Researcher: Which surface does this nanobody cover on its target, a ParE-like toxin domain protein from a bacterial type II toxin-antitoxin system?

The target sequence is: MTHRLAQRPAFKRAYKRLHPNQREAVNDAIRTILADPASGEEKKGDLAGVRVFKFDCIHQTFLLAYTRDDALCTLLSLGPHENFYRDLKG

The starting nanobody is: EVQLVESGGGLVQPGRSLTLSCAASGFPVSRYLMGWYRQAPGKQRELVAAIRNDVFGYADSVKGRFTISRDNAKNSIYLQMNSLRPEDTALYYCARIDVIHGEVNIVWGQGTQVTVSS

Modeller: It covers a helix running through target N27 to A35, and the N-terminal stretch carrying H3, L5 and Q7. Binder L33, A50, R52 and V99 meet the helix. Binder Y37 rests on target H3 and V104 on target L5, while binder H101 and G102 form backbone hydrogen bonds to target Q7. Numbering is sequential along each chain, with no antibody scheme. All structures and binding effects here are computed, not measured. Each candidate is built from and compared with the reference, the best design so far.

Researcher: What does H101→L do in the binder's CDR3?

Modeller: Predicted affinity is about unchanged, so the starting design remains the reference. Leucine gives up the backbone bond to target Q7 and only grazes Q7, Y15 and N27, suggesting that bond is dispensable.

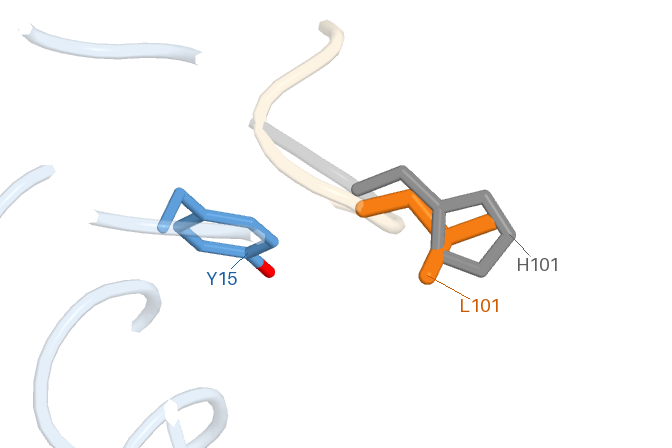
H101→L beside target Y15, with the old side chain gray, the new one orange and the target blue. These views use one predicted model apiece and draw its polar contacts as dashes; the discussion ignores those that don't recur across predictions.

Researcher: And V104→K, further along CDR3?

Modeller: Predicted affinity falls. Valine lies against target L5, whereas the lysine variant cannot be placed reliably. A long, charged side chain probably suits that hydrophobic contact poorly.

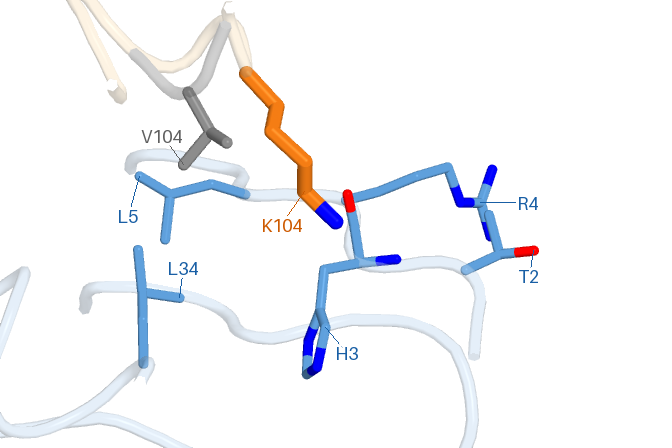
V104→K overlaid on the reference pose, near target H3, R4, L5 and L34.

Researcher: How about G57→D in CDR2?

Modeller: The predicted effect is negative. Glycine just reaches target A35 and D36, and with aspartate the binding arrangement is uncertain. Crowding is a plausible cause, perhaps alongside repulsion from D36.

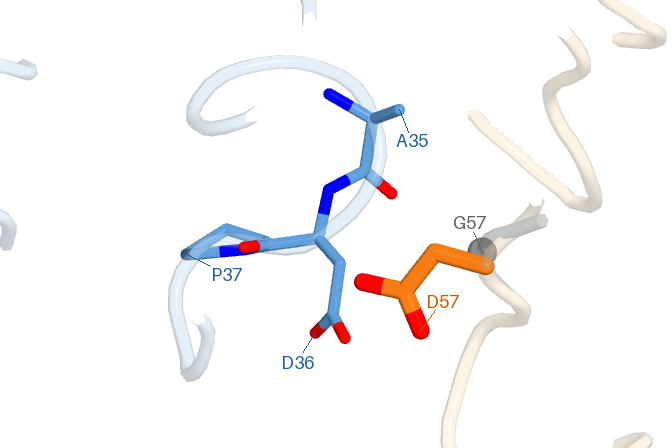
G57→D overlaid on the reference pose, near target A35, D36 and P37.

Researcher: What about R52→V, also in CDR2?

Modeller: That is a large predicted gain, and it becomes the reference. Arginine forms a salt bridge with target D28, but also lies against the positively charged target R31. Valine keeps the R31 contact without the charge, so relief from repulsion seems to outweigh the lost bridge.

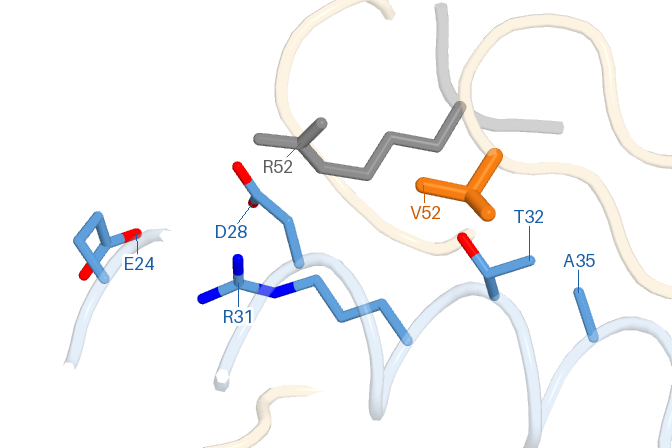
R52→V with target E24, D28, R31, T32 and A35.

Researcher: Does Y58→M in that loop matter?

Modeller: Predicted binding stays about level, and tyrosine is retained. It only brushes target M1, while methionine finds no stable partner. Binder L47 also loses its contact with M1, apparently at little cost.

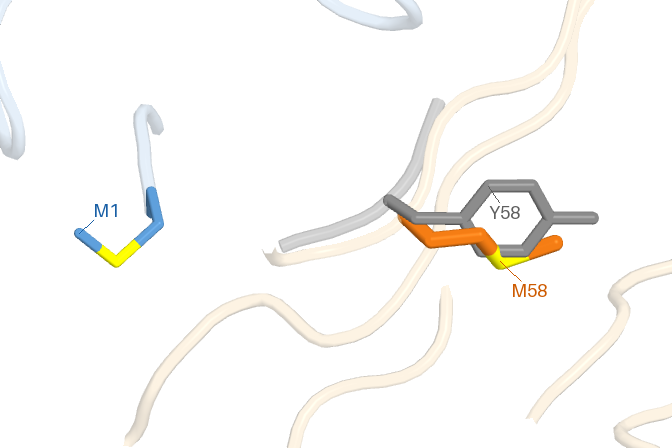
Y58→M beside target M1.

Researcher: What happens with G102→R in CDR3?

Modeller: It is expected to reduce affinity sharply. Glycine's backbone bonds to target Q7, but arginine leaves no dependable model of the complex. There may be too little room for it.

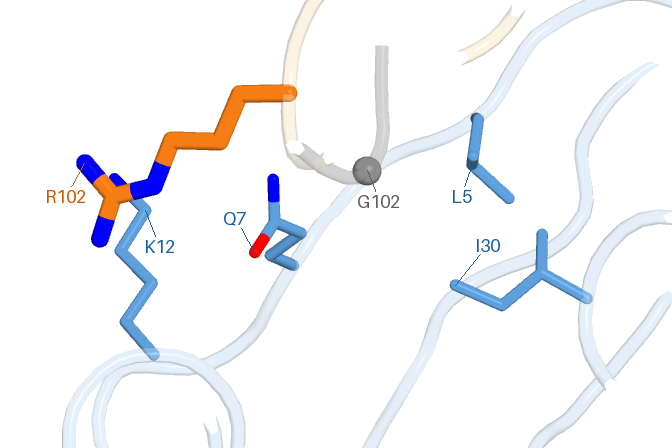
G102→R overlaid on the reference pose, near target L5, Q7, K12 and I30.

Researcher: And G57→L in CDR2?

Modeller: A large predicted loss. Glycine skims target M1, A35 and D36, while the leucine candidate has no convincing placement. Leucine is uncharged, so charge alone is unlikely to explain this position's sensitivity.

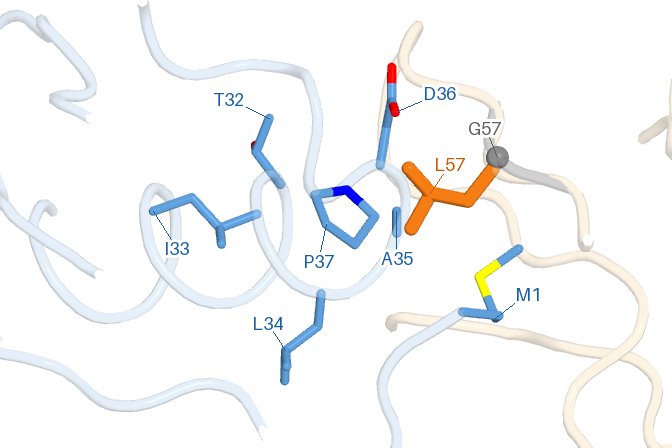
G57→L overlaid on the reference pose, near target M1, A35 and D36.

Researcher: How does G102→A fare in CDR3?

Modeller: Predicted affinity rises, and A102 joins V52 in the reference. Alanine keeps the backbone bond to target Q7, adds another to Y15 and nestles against F11 and Y15. Binder V99 gains contact with target N27, while binder H101 loses its bond to Q7. The methyl group probably fills a small space beside the aromatic rings.

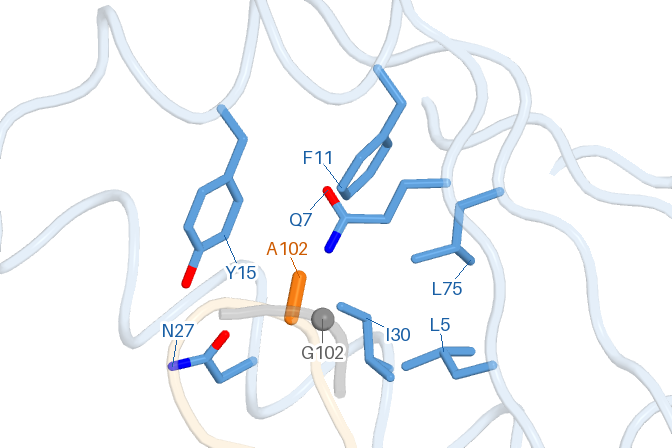
G102→A with target Q7, F11, Y15, I30 and L75.

Researcher: What does V104→W do in the same loop?

Modeller: It is predicted to diminish binding greatly. Tryptophan reaches beyond target L5 to H3, R4 and L34, but binder V99 loses target N27 and binder A102 loses its bond to target Y15. The bulky ring may push CDR3 out of position.

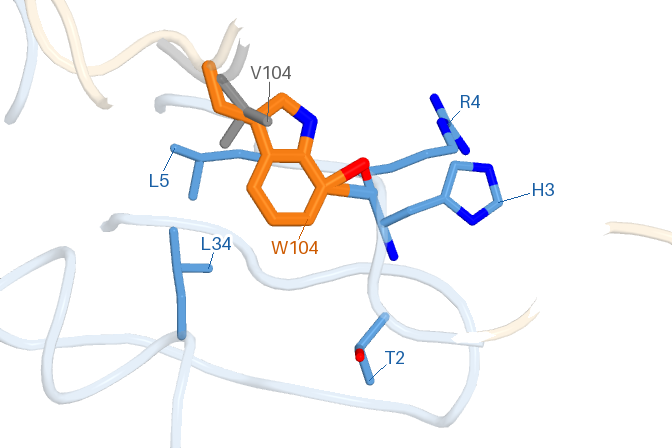
V104→W with target H3, R4, L5 and L34.

Researcher: And G57→Y in CDR2?

Modeller: Predicted affinity falls steeply. Glycine's light contact with target M1 and A35 gives way to an unresolved binding mode, again consistent with limited space.

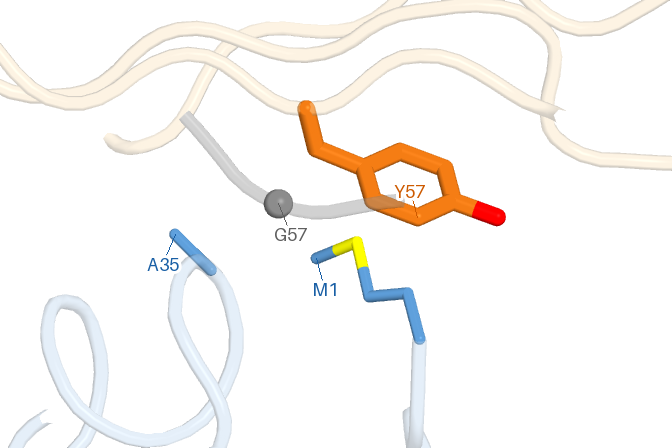
G57→Y near target M1 and A35.

Researcher: What about its neighbour, with F56→T?

Modeller: The predicted effect is roughly neutral, so the reference stands. Both side chains sit at the fringe of target A35 and D36, suggesting the aromatic ring contributes little.

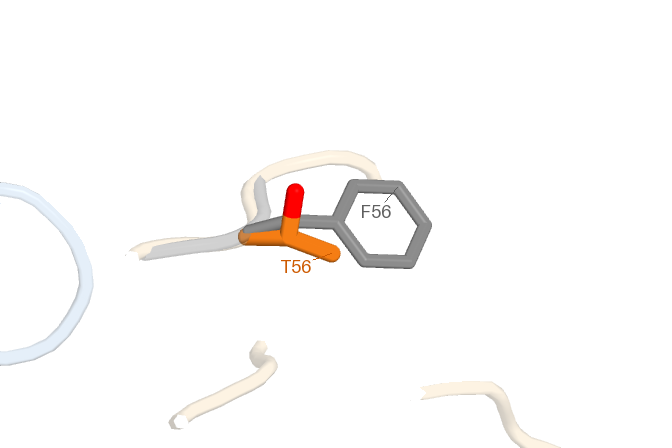
F56→T, with no target residue near enough to draw.

Researcher: How does V104→L compare in CDR3?

Modeller: It is expected to reduce affinity. Leucine keeps target L5 and adds H3 and R4, and binder G57 gains a backbone bond with target A35. Those added contacts do not explain the loss.

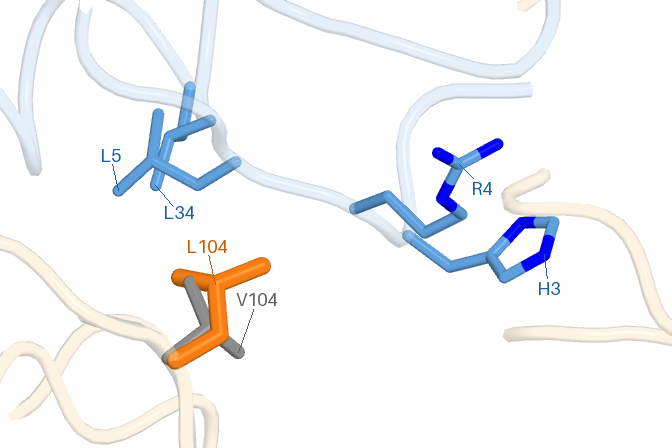
V104→L with target H3, R4, L5 and L34.

Researcher: What if A102→S adds a hydroxyl to that loop?

Modeller: The predicted effect is strongly negative. Serine still meets target F11 and Y15 and bonds to Q7, now through its side chain too, but loses the backbone bond to Y15. A polar group may be costly in this largely nonpolar space.

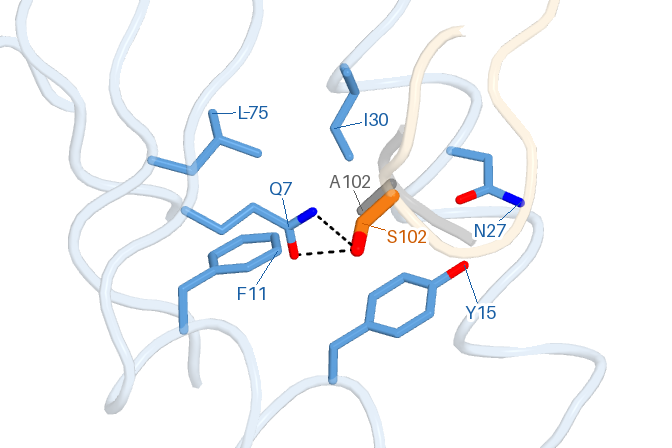
A102→S with target Q7, F11, Y15, I30 and L75.

Researcher: And H101→I, next door?

Modeller: A predicted loss. Like histidine, isoleucine scarcely reaches target Q7, Y15 and N27, but binder A102 loses both its bond and its packing with target Y15. Branching close to the backbone may distort the loop.

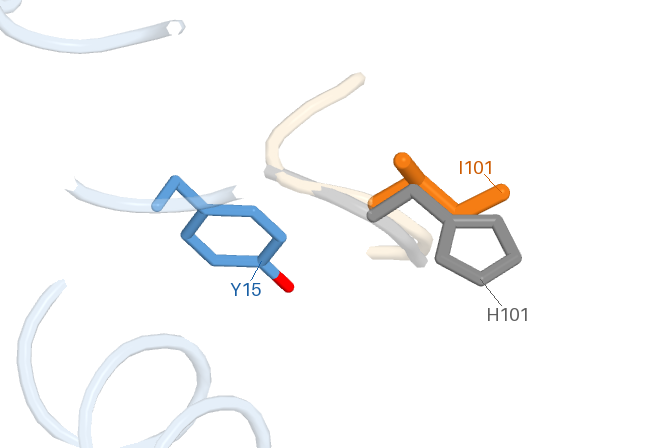
H101→I beside target Y15.

Researcher: What does G57→F do in CDR2?

Modeller: It is predicted to diminish binding severely. Where glycine sits lightly by target M1 and A35, phenylalanine yields no trustworthy complex. Its resemblance to tyrosine points to bulk as the problem, with or without a hydroxyl.

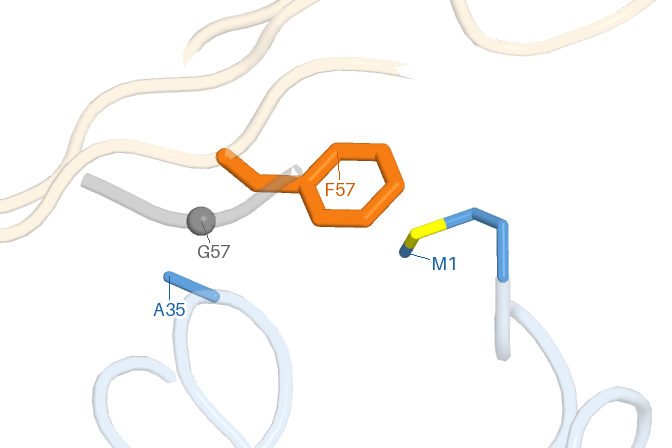
G57→F near target M1 and A35.

Researcher: How about H101→G in CDR3?

Modeller: It is expected to enhance affinity and becomes the reference. Histidine's marginal contacts give way to backbone hydrogen bonds with target Y15 and N27. Binder L47 gains target H3, while binder V99 loses N27. Binder A102 now leans on target Q7, losing its bond there and its contact with target F11. Glycine plausibly lets the backbone settle closer to the target.

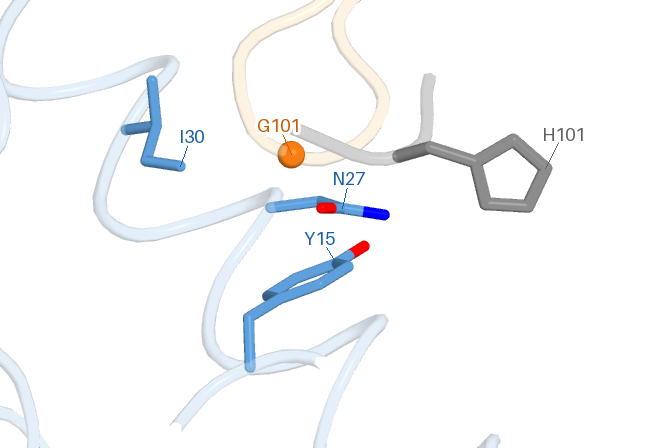
H101→G with target Y15, N27 and I30.

Researcher: And G101→L at that same position?

Modeller: Predicted affinity falls, so glycine stays. The backbone bonds to target Q7 instead of Y15 and N27, and those contact changes at binder L47, V99 and A102 reverse. This suggests a side chain here steers the loop into a less favorable arrangement.

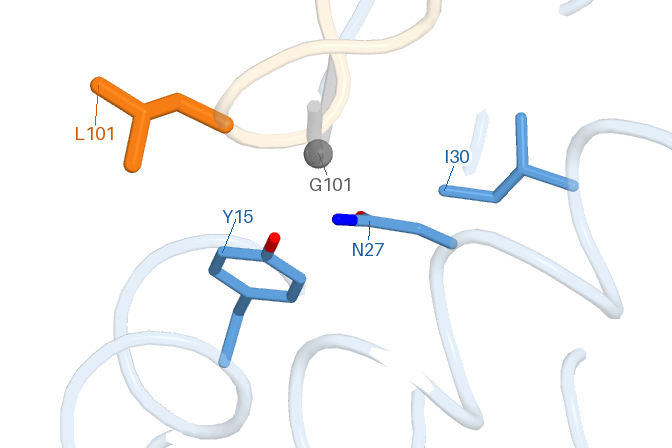
G101→L with target Y15, N27 and I30.

Researcher: What about I100→N, just before it?

Modeller: Predicted affinity hardly moves, and isoleucine is kept. Asparagine replaces faint contact with target Y15 and N27 with a hydrogen bond to Y15, which may only repay the cost of shedding water.

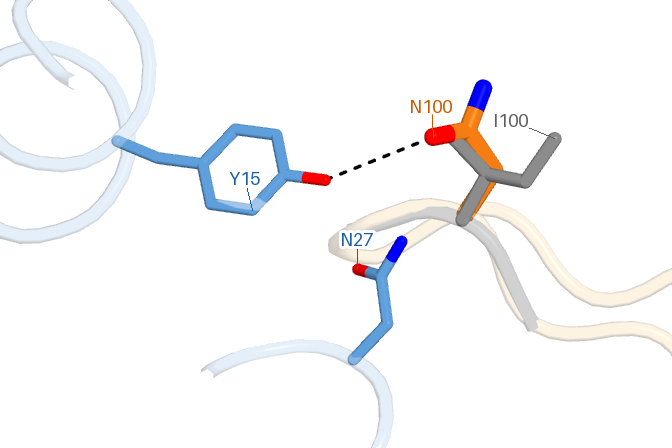
I100→N with target Y15 and N27.

Researcher: Which candidate is best overall?

Modeller: The one carrying R52→V/H101→G/G102→A. It shows a large predicted gain over the start, and its interface is modelled with confidence.

Its sequence is: EVQLVESGGGLVQPGRSLTLSCAASGFPVSRYLMGWYRQAPGKQRELVAAIVNDVFGYADSVKGRFTISRDNAKNSIYLQMNSLRPEDTALYYCARIDVIGAEVNIVWGQGTQVTVSS

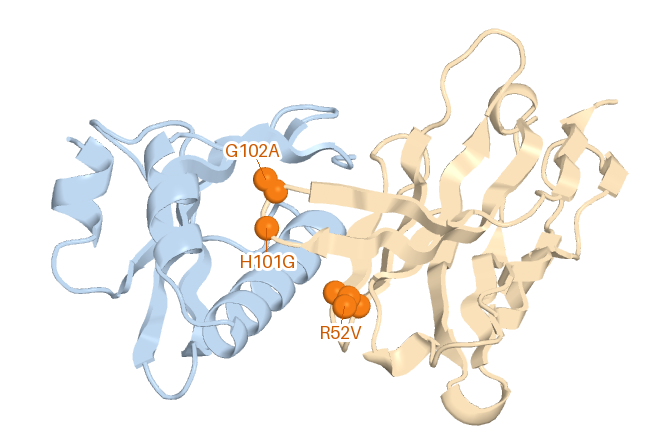
The final complex, with the target pale blue, the binder pale orange and side chains that differ from the start as orange spheres.

Researcher: So what does this target want from a binder?

Modeller: The predictions favor nonpolar side chains along the target helix: binder L33, A50, V52, V55 and V99 together cover target I30, R31, T32, L34 and A35. Beside target R31, valine is much preferred to arginine, even at the price of a salt bridge. At the target's N-terminus, framework Y37 and L47 cover H3, and binder V104 suits target L5 better than lysine, leucine or tryptophan does.

Where the binder's backbone approaches the target, they favor very small residues: glycine at 57 to bond with target A35, glycine at 101 to bond with target Y15 and N27, and alanine at 102. They argue against bulk at all three positions, and against aspartate at 57 or serine at 102. Binder positions 56, 58 and 100 tolerate the substitutions tried. Extra contacts alone do not assure a predicted gain, and this surface appears to prefer a close fit from compact residues.